The target was an ABM domain-containing protein from Penicillium.

Target sequence: MPVTELALVRFKATEEPPSAAVKERLRAAQQGQSEYSKYPVTFFSQTEDSSFVYLLGGWESVEVHTNDWITSATNQRLLGVFAEDLSVEWMFHLNLDVLACIIRHPLEAPVVAIARFFVEPSKKAEFETTLAAGLTHLGAYIAPLTYAGGWRLDKEGEDEEYVLFTGWNSVEDHFKFAETESFKEYAKIKPLLKGSEIKHGRVEKWE

Starting binder: MSPRELYYEFFDDDFDRRRGRYRRYRSRFSRSNRRLARRILRRLRRQGIDREWLDYLERNNAISILLL

Backbone model:
Amino acid sequence: MPVTELALVRFKATEEPPSAAVKERLRAAQQGQSEYSKYPVTFFSQTEDSSFVYLLGGWESVEVHTNDWITSATNQRLLGVFAEDLSVEWMFHLNLDVLACIIRHPLEAPVVAIARFFVEPSKKAEFETTLAAGLTHLGAYIAPLTYAGGWRLDKEGEDEEYVLFTGWNSVEDHFKFAETESFKEYAKIKPLLKGSEIKHGRVEKWE
Amino acid sequence: MSPRELYYEFFDDDFDRRRGRYRRYRSRFSRSNRRLARRILRRLRRQGIDREWLDYLERNNAISILLL
């Protein structure tokens, strides 16, 4: 099963938008990784702090990414030029086919919410059941926009991490969901969480 | 109560809430990313991959690029 790469990247110079030269290099890296992996690569600028950008990619396996791509001359040529411009804050993989994200509406929404849910292992099964039930309500509420998510594959500690992408017309519309009956069903996952992180992104085309 | 405030009564945002102090949970993720990048670096050096490029990344505190 293919996997999703999710990375959070930070611009080291946070005062200004990236230069035209940096944008051109980001477009080249996006295209080069997409051609190598055979999966789309999408960037999202974080709405809460524009110095952060998400990279969403796909790989046939974690090992193709970490063993073949990272060691490739193509990777070194495309990414080595960013040493002074970018810092990777974190990167991991999800048991999610990235084509489900990109072809299915959440990544084509004006805004995508990126929720990271942290769950103790003993509560993982109950979280899955409760989230699935809640997502039928969230899904109906946001239609025709969609959602997709998956579990982090490369954990570093005991806790499980689930990442959920949901599509919205605006950040404000996402938060207005909290005023609805549908939200009450979705929010049933709250007692199962050890913690969460909620951010929003807009597709970045580097234009 | 605003919709944003109501939403965050259910789903905490650890990034915003800890502006004046760190939580151990976030610090752990930052350290693990550095450990992963160093593990990749060691693997590439064992394979003999472009030692000048790897040395450049290390000298400039830029090994996190290896995570991409």
């Amino acid at each position: 099963m293919p996997v999703t790469e999710l990375a959070l990247v930070r611009f080291k110079a946070t005062e200004e938008p990236p230069s035209a030269a940096v944008k051109e290099r980001l477009r080249a890296a996006q295209q080069g990784q997409s051609e190598y992996s055979k999966y789309p690569v999408t960037f999202f600028s974080q709405t809460e702090d524009s110095s952060f950008v998400y990279l969403l990619g796909g790989w046939e396996s974690v090992e193709v990414h970490t063993n073949d791509w990272i060691t490739s001359a193509t990777n070194q040529r495309l990414l080595g030029v960013f040493a002074e411009d970018l810092s990777v804050e974190w990167m991991f993989h999800l048991n999610l086919d990235v084509l489900a994200c990109i072809i299915r509406h959440p990544l084509e929404a004006p805004v995508v919410a990126i929720a990271r849910f942290f769950v103790e292992p003993s509560k993982k099964a109950e979280f899955e059941t409760t989230l699935a039930a809640g997502l039928t309500h969230l899904g109906a509420y946001i239609a025709p926009l969609t959602y997709a998510g998956g579990w982090r594959l490369d954990k570093e500690g005991e806790d499980e991490e689930y990442v959920l992408f949901t599509g919205w017309n605006s950040v404000e519309d996402h938060f207005k969901f909290a005023e609805t009956e549908s939200f009450k069903e979705y929010a049933k996952i709250k007692p199962l969480l050890k913690g969460s992180e909620i951010k929003h992104g807009r597709v970045e085309k580097w234009e | 109560m605003s919709p944003r405030e109501l939403y965050y009564e259910f789903f905490d945002d650890d990034f915003d809430r800890r502006r004046g102090r760190y939580r151990r949970y976030r610090s752990r993720f930052s350290r693990s990313n550095r450990r992963l990048a160093r593990r990749i670096l060691r693997r590439l050096r064992r394979q003999g991959i472009d030692r000048e490029w790897l040395d450049y990344l290390e000298r400039n505190n830029a090994i996190s690029i290896l995570l991409l």

Everything said here about binding comes from computed structures and outcomes, not from measurements.

## Trial 1: Positions 11, 40 and 43

The swaps were F11D, I40D and R43H. The starting binder could not be placed reliably, so its original residues had no known partners. The calculation disfavored the variant, and the start remained the baseline. Placement stayed uncertain, leaving no contacts to explain the result.

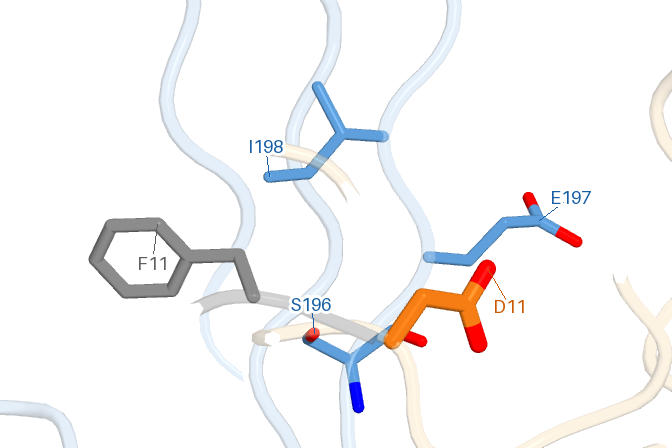
F11D near target Ser196, Glu197 and Ile198, with the old binder overlaid on the new pose (old side chain gray, new orange, target blue). Only one of the repeated predictions is pictured each time, with dashes for its possible hydrogen bonds; the text follows the consensus of the predictions, so the two can differ.

## Trial 2: Positions 11 and 67

F11I and L67T again replaced binder residues without established partners. Predicted binding was about the same, and neither swap was kept. Ile11 did settle against the target's Phe183, Tyr186, Ala187 and Ile198, a largely hydrophobic patch, while Thr67 only grazed the target.

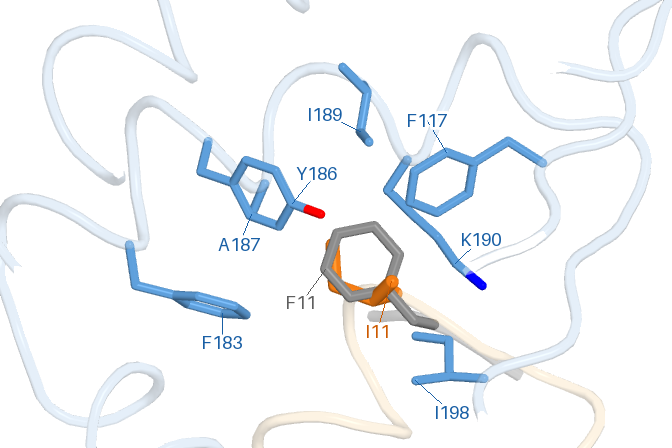
F11I among target Phe117, Phe183, Tyr186 and Ile198.

## Trial 3: Positions 25 and 60

Y25M and N60T altered a loop and the third helix of the still unplaced binder. The calculation showed no real preference, so the baseline stood. This variant had no dependable pose either.

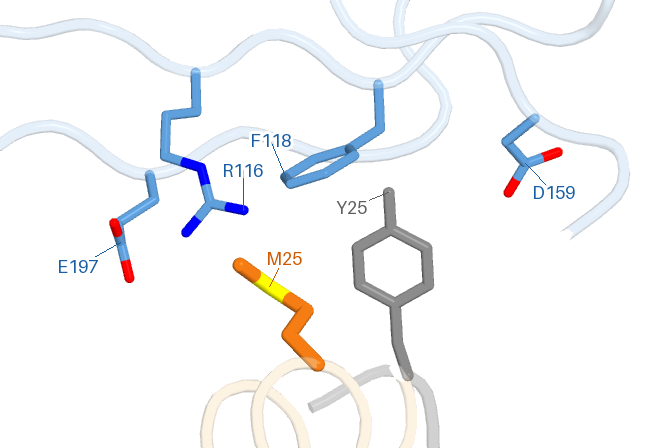
Y25M with target Arg116, Phe118, Asp159 and Glu197.

## Trial 4: Positions 22, 49 and 63

Y22F, I49Y and I63D changed binder residues whose contacts were likewise unknown. Predicted binding was stronger, and this variant became the baseline.

In the now defined pose, Tyr49 hydrogen-bonded to the backbone of target Thr71 and Ala73 and rested against Ala73 and Gln76. Phe22 met the target's Glu48 and Lys199, and Asp63 brushed its Val88. Tyrosine's hydroxyl plausibly supplied an anchor that isoleucine could not, though the three swaps shared the credit.

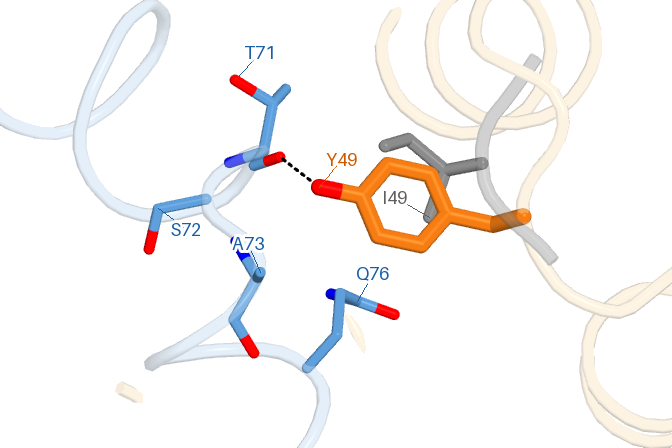
I49Y beside target Thr71, Ala73 and Gln76, with the old binder overlaid on the new pose.

## Trial 5: Positions 39, 66 and 68

This trial combined R39E, L66M and L68Y. Arg39 had skimmed target Asn67, and Leu66 had touched target Met91. The binder's terminal Leu68 had nestled against the target's Ala29 and Leu78, its backbone hydrogen-bonding to target His65 and Trp69.

The variant was disfavored by the calculation and dropped. It could no longer be placed reliably, perhaps because tyrosine was too bulky for the leucine's site.

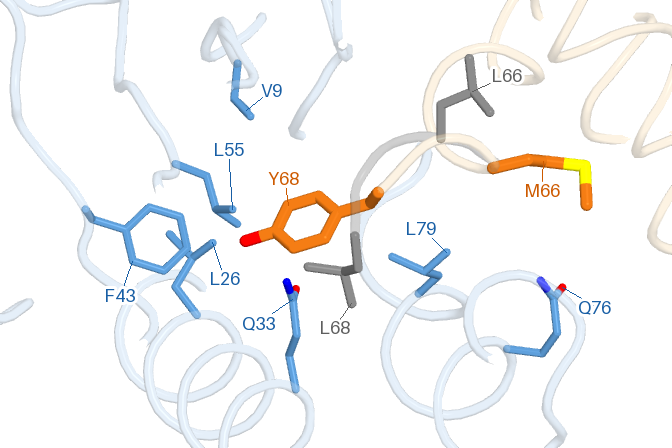
L68Y and L66M with target Val9, Leu26, Gln33 and Leu55.

## Trial 6: Positions 13 and 68

D13I was paired with L68F. Asp13 had lain along target Gly195 and hydrogen-bonded to the backbone of target Ser196, while Leu68 held the site just described. Predicted binding weakened, and the baseline stayed. The pose again became uncertain. Isoleucine's side chain cannot hydrogen-bond, and another ring at position 68 may have fitted poorly.

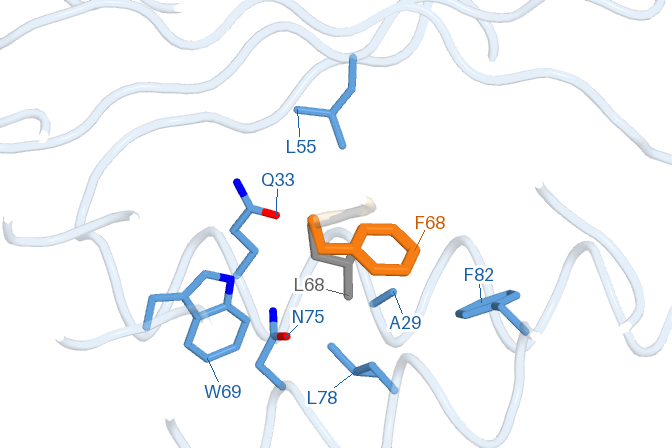
L68F among target Ala29, Trp69, Leu78 and Phe82.

## Trial 7: Positions 12, 49 and 68

The swaps were D12K, Y49E and L68S. Asp12 had formed a salt bridge with target Lys199 and a hydrogen bond to the backbone of target Ile198. Tyr49 had bonded to the target's backbone, and Leu68 had touched its Ala29 and Leu78.

The calculation strongly disfavored this set, which was discarded. No trustworthy pose remained. Charge reversal beside target Lys199, loss of the tyrosine and a small polar residue in the leucine's site could each have contributed.

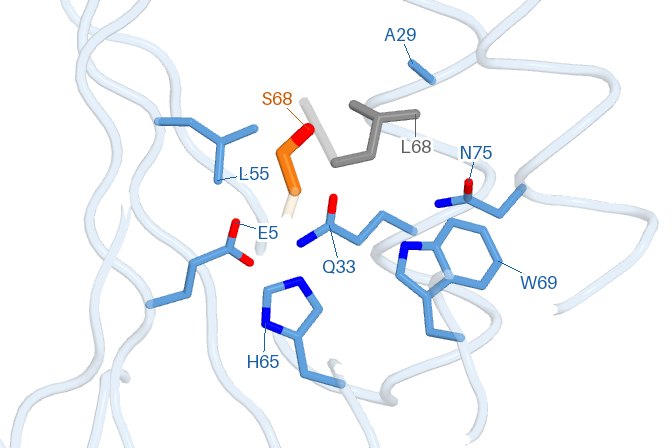
L68S near target Ala29, His65 and Trp69, with the variant overlaid on the baseline's pose.

## Trial 8: Positions 10 and 43

F10L and R43E came next. Phe10 had leaned on the target's Phe183, Ala187 and Lys190, and Arg43 on its Thr71. The pair was favored by the calculation and entered the baseline.

Leu10 retained contact with target Phe183 and a backbone hydrogen bond to target Lys190, while Glu43 only grazed target Thr71. The binder's Phe11 gained contact with that lysine and a backbone bond to target Ile198. A smaller neighbor may have let Phe11 seat better.

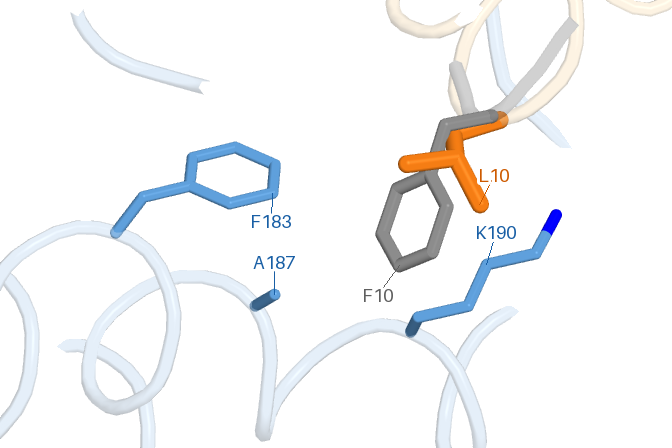
F10L beside target Phe183, Ala187 and Lys190.

## Trial 9: Positions 8 and 67

Y8F accompanied L67M. Tyr8 had hydrogen-bonded to target Glu48 and touched target Phe175 and Ile198, while Leu67 had contacted target Val88 and Met91. Predicted binding came out weaker, so neither swap was retained.

Phe8 kept only target Phe175, and Met67 only target Val88. The binder's Phe11 also lost backbone bonds. The missing hydroxyl was one likely cause, since phenylalanine cannot hydrogen-bond to glutamate.

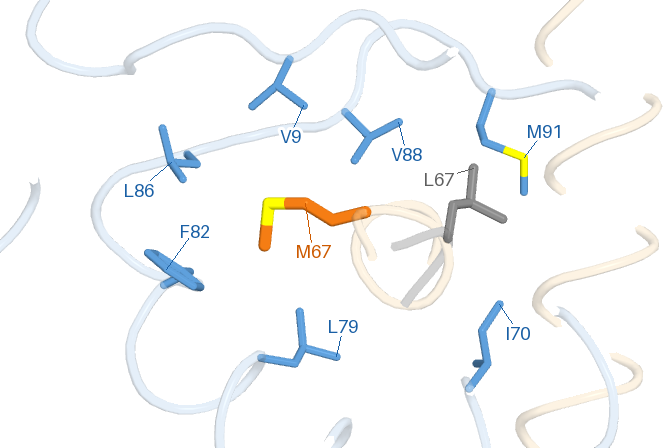
L67M among target Val9, Leu79, Val88 and Met91.

## Trial 10: Positions 12, 33 and 49

D12N, N33V and Y49F were made together. Asp12 had paired with target Lys199, despite lying near the like-charged target Glu197. Asn33 had bonded to the backbone of target Met91, and Tyr49 to that of target Thr71 and Ala73.

Predicted binding was far weaker, and the baseline held. Asn12 still bonded to target Ile198 but lost the salt bridge. Val33 and Phe49 touched the target without the former hydrogen bonds. Surface contact apparently could not replace these polar links.

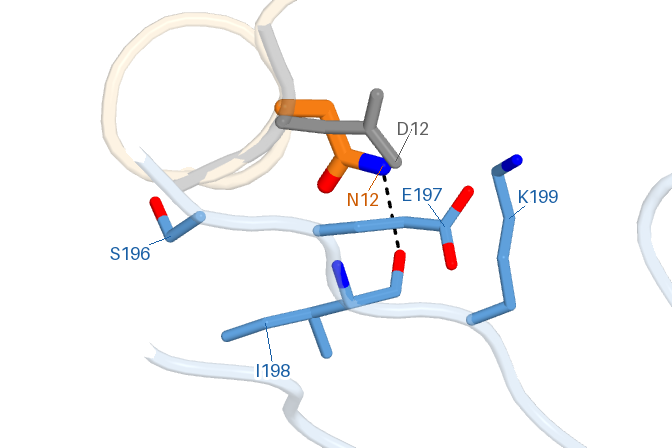
D12N beside target Glu197, Ile198 and Lys199.

## Trial 11: Positions 29, 30 and 49

Here the swaps were F29L, S30K and Y49F. Phe29 had brushed target Val88 and Glu89, Ser30 had hydrogen-bonded to target Glu156, and Tyr49 had its usual backbone partners. The calculation disfavored the combination, and it was set aside.

Leu29 grazed target Arg116, Phe49 touched only target Gln76, and Lys30 found no lasting partner, despite a charge complementary to glutamate. Losing the serine and tyrosine hydroxyls probably mattered.

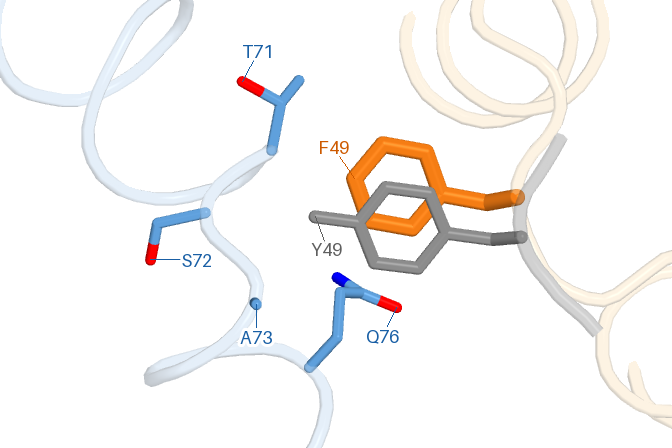
Y49F beside target Thr71, Ala73 and Gln76.

## Trial 12: Positions 4, 49 and 64

R4S and S64G were combined with Y49I. Arg4 had rested on target Phe175, Ser64 had bonded to the backbone of target Val88, and Tyr49 had gripped the target around Ala73. Much weaker predicted binding left the baseline unchanged.

Ser4 preserved its contact, but Gly64 lost the hydrogen bond and Ile49 disengaged. This again suggested a need for tyrosine's reach and hydroxyl, although glycine may also have loosened the binder's fourth helix.

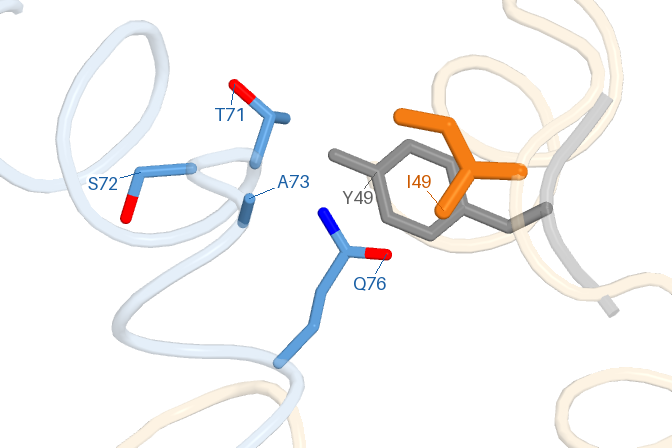
Y49I with target Thr71, Ser72, Ala73 and Gln76.

## Trial 13: Positions 11, 17 and 64

The swaps were F11W, R17P and S64L. Phe11 had sat among the target's Phe117, Phe183, Tyr186, Ile189, Lys190, Leu193 and Ile198. Arg17 had no consistent partner, and Ser64 had bonded to target Val88. The calculation favored the variant, and all three swaps joined the baseline.

Trp11 kept those neighbors and added target Ala187, though it lost the backbone bond to target Ile198. Leu64 traded serine's hydrogen bond for contact with target Leu79, Phe82, Ala83 and Leu86. Pro17 stayed clear. Fuller packing at either hydrophobic site could explain the gain.

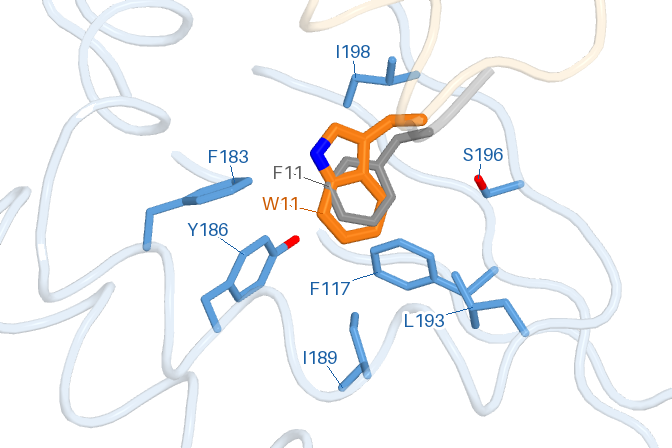
F11W among target Phe117, Phe183, Tyr186 and Ile198.

## Trial 14: Positions 32, 44 and 56

This trial introduced S32T, L44Y and Y56M. Ser32 had skimmed the target's Glu89, Trp90 and Glu156, Leu44 had touched its Thr71 and Gln76, and Tyr56 had hydrogen-bonded to its Glu84. Predicted binding fell sharply, and the swaps were dropped.

Thr32 bonded to target Glu156 and Tyr44 to the backbone of target Ile70, while Met56 only touched target Ala83. The pose shifted, possibly to accommodate the bulkier Tyr44, so the new bonds may have come at the expense of overall fit.

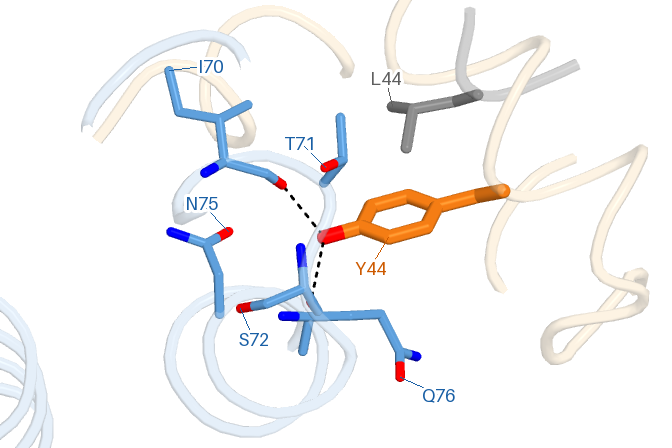
L44Y near target Ile70, Thr71 and Gln76.

## Trial 15: Positions 8, 13 and 35

Y8F returned with D13E and R35L. Tyr8 had been hydrogen-bonding to target Glu48 and His200, Asp13 to target Ser196, and Arg35 to target Glu156. The set was disfavored by the calculation and not adopted.

Phe8 again touched only target Phe175, while Glu13 and Leu35 lost steady contact. Glutamate preserved aspartate's charge, suggesting that side-chain length mattered at position 13.

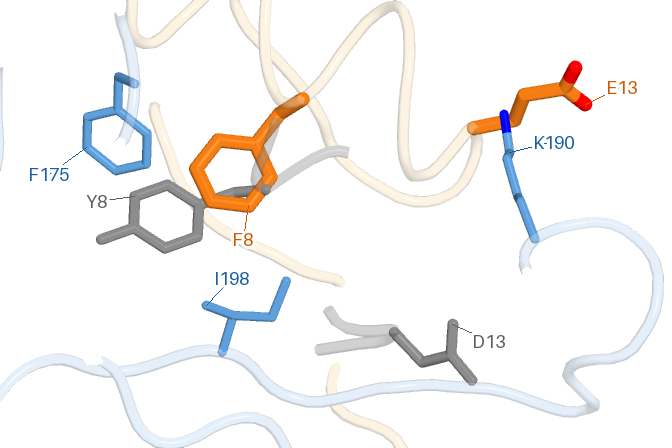
Y8F and D13E with target Phe175, Lys190 and Ile198, with the old binder overlaid on the new pose.

## Trial 16: Positions 6, 25 and 62

L6E, Y25R and A62F replaced binder residues that had no persistent target contacts. Predicted binding grew stronger, and the variant became the baseline.

The new residues also stayed off the target, so their contacts did not explain the gain. An indirect effect was possible, as the binder's Ser30 and Arg31 gained hydrogen bonds to target Glu156, and its Ser32 to target Arg152.

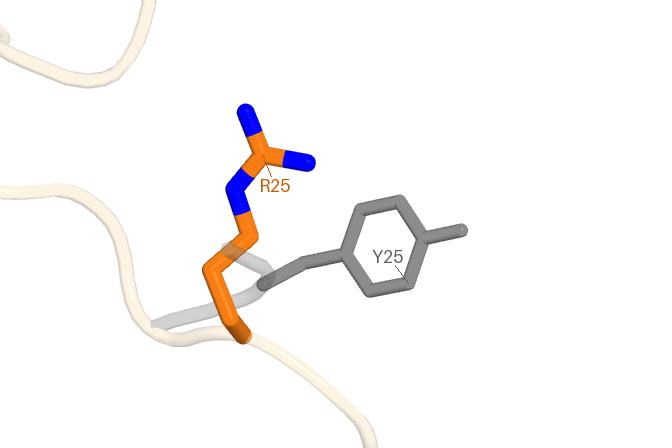
Y25R, with no target residue close enough to be drawn.

## What the predictions favored

The best design carried the swaps from trials 4, 8, 13 and 16. Its modelled interface was confident, and its predicted binding far stronger than the start's.

Final binder: MSPREEYYELWDDDFDPRRGRFRRRRSRFSRSNRRLARRILRELRRQGYDREWLDYLERNNFDLILLL

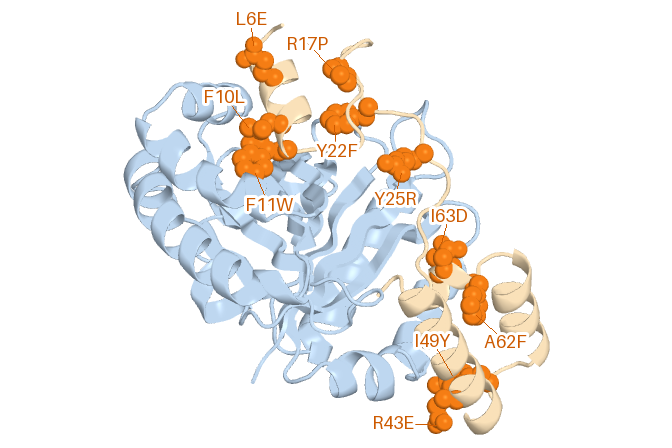
The final complex, with the target pale blue, the binder pale orange and side chains changed from the start as orange spheres.

Because swaps always came in groups, each single-position preference remained an inference. The predictions favored hydrophobic side chains at two sites. A large aromatic at binder position 11, with leucine at 10, suited the target's pocket around Phe183, Tyr186 and Ile198. Leucines at binder positions 64, 67 and 68 suited the surface around target Leu78, Leu79 and Phe82.

Around these, the calculation favored precise polar links: binder Tyr8 to target Glu48 and His200, binder Tyr49 to the backbone of target Thr71 and Ala73, binder Asp12 to target Lys199, and binder Asp13 to target Ser196. Serines at binder positions 30 and 32 suited target Glu156.

The changes to avoid, as far as these predictions went, were removing the hydroxyl at binder position 8 or 49, neutralizing or reversing the charge at 12, replacing the short aspartate at 13, enlarging Leu44, and putting an aromatic or small polar residue at 68.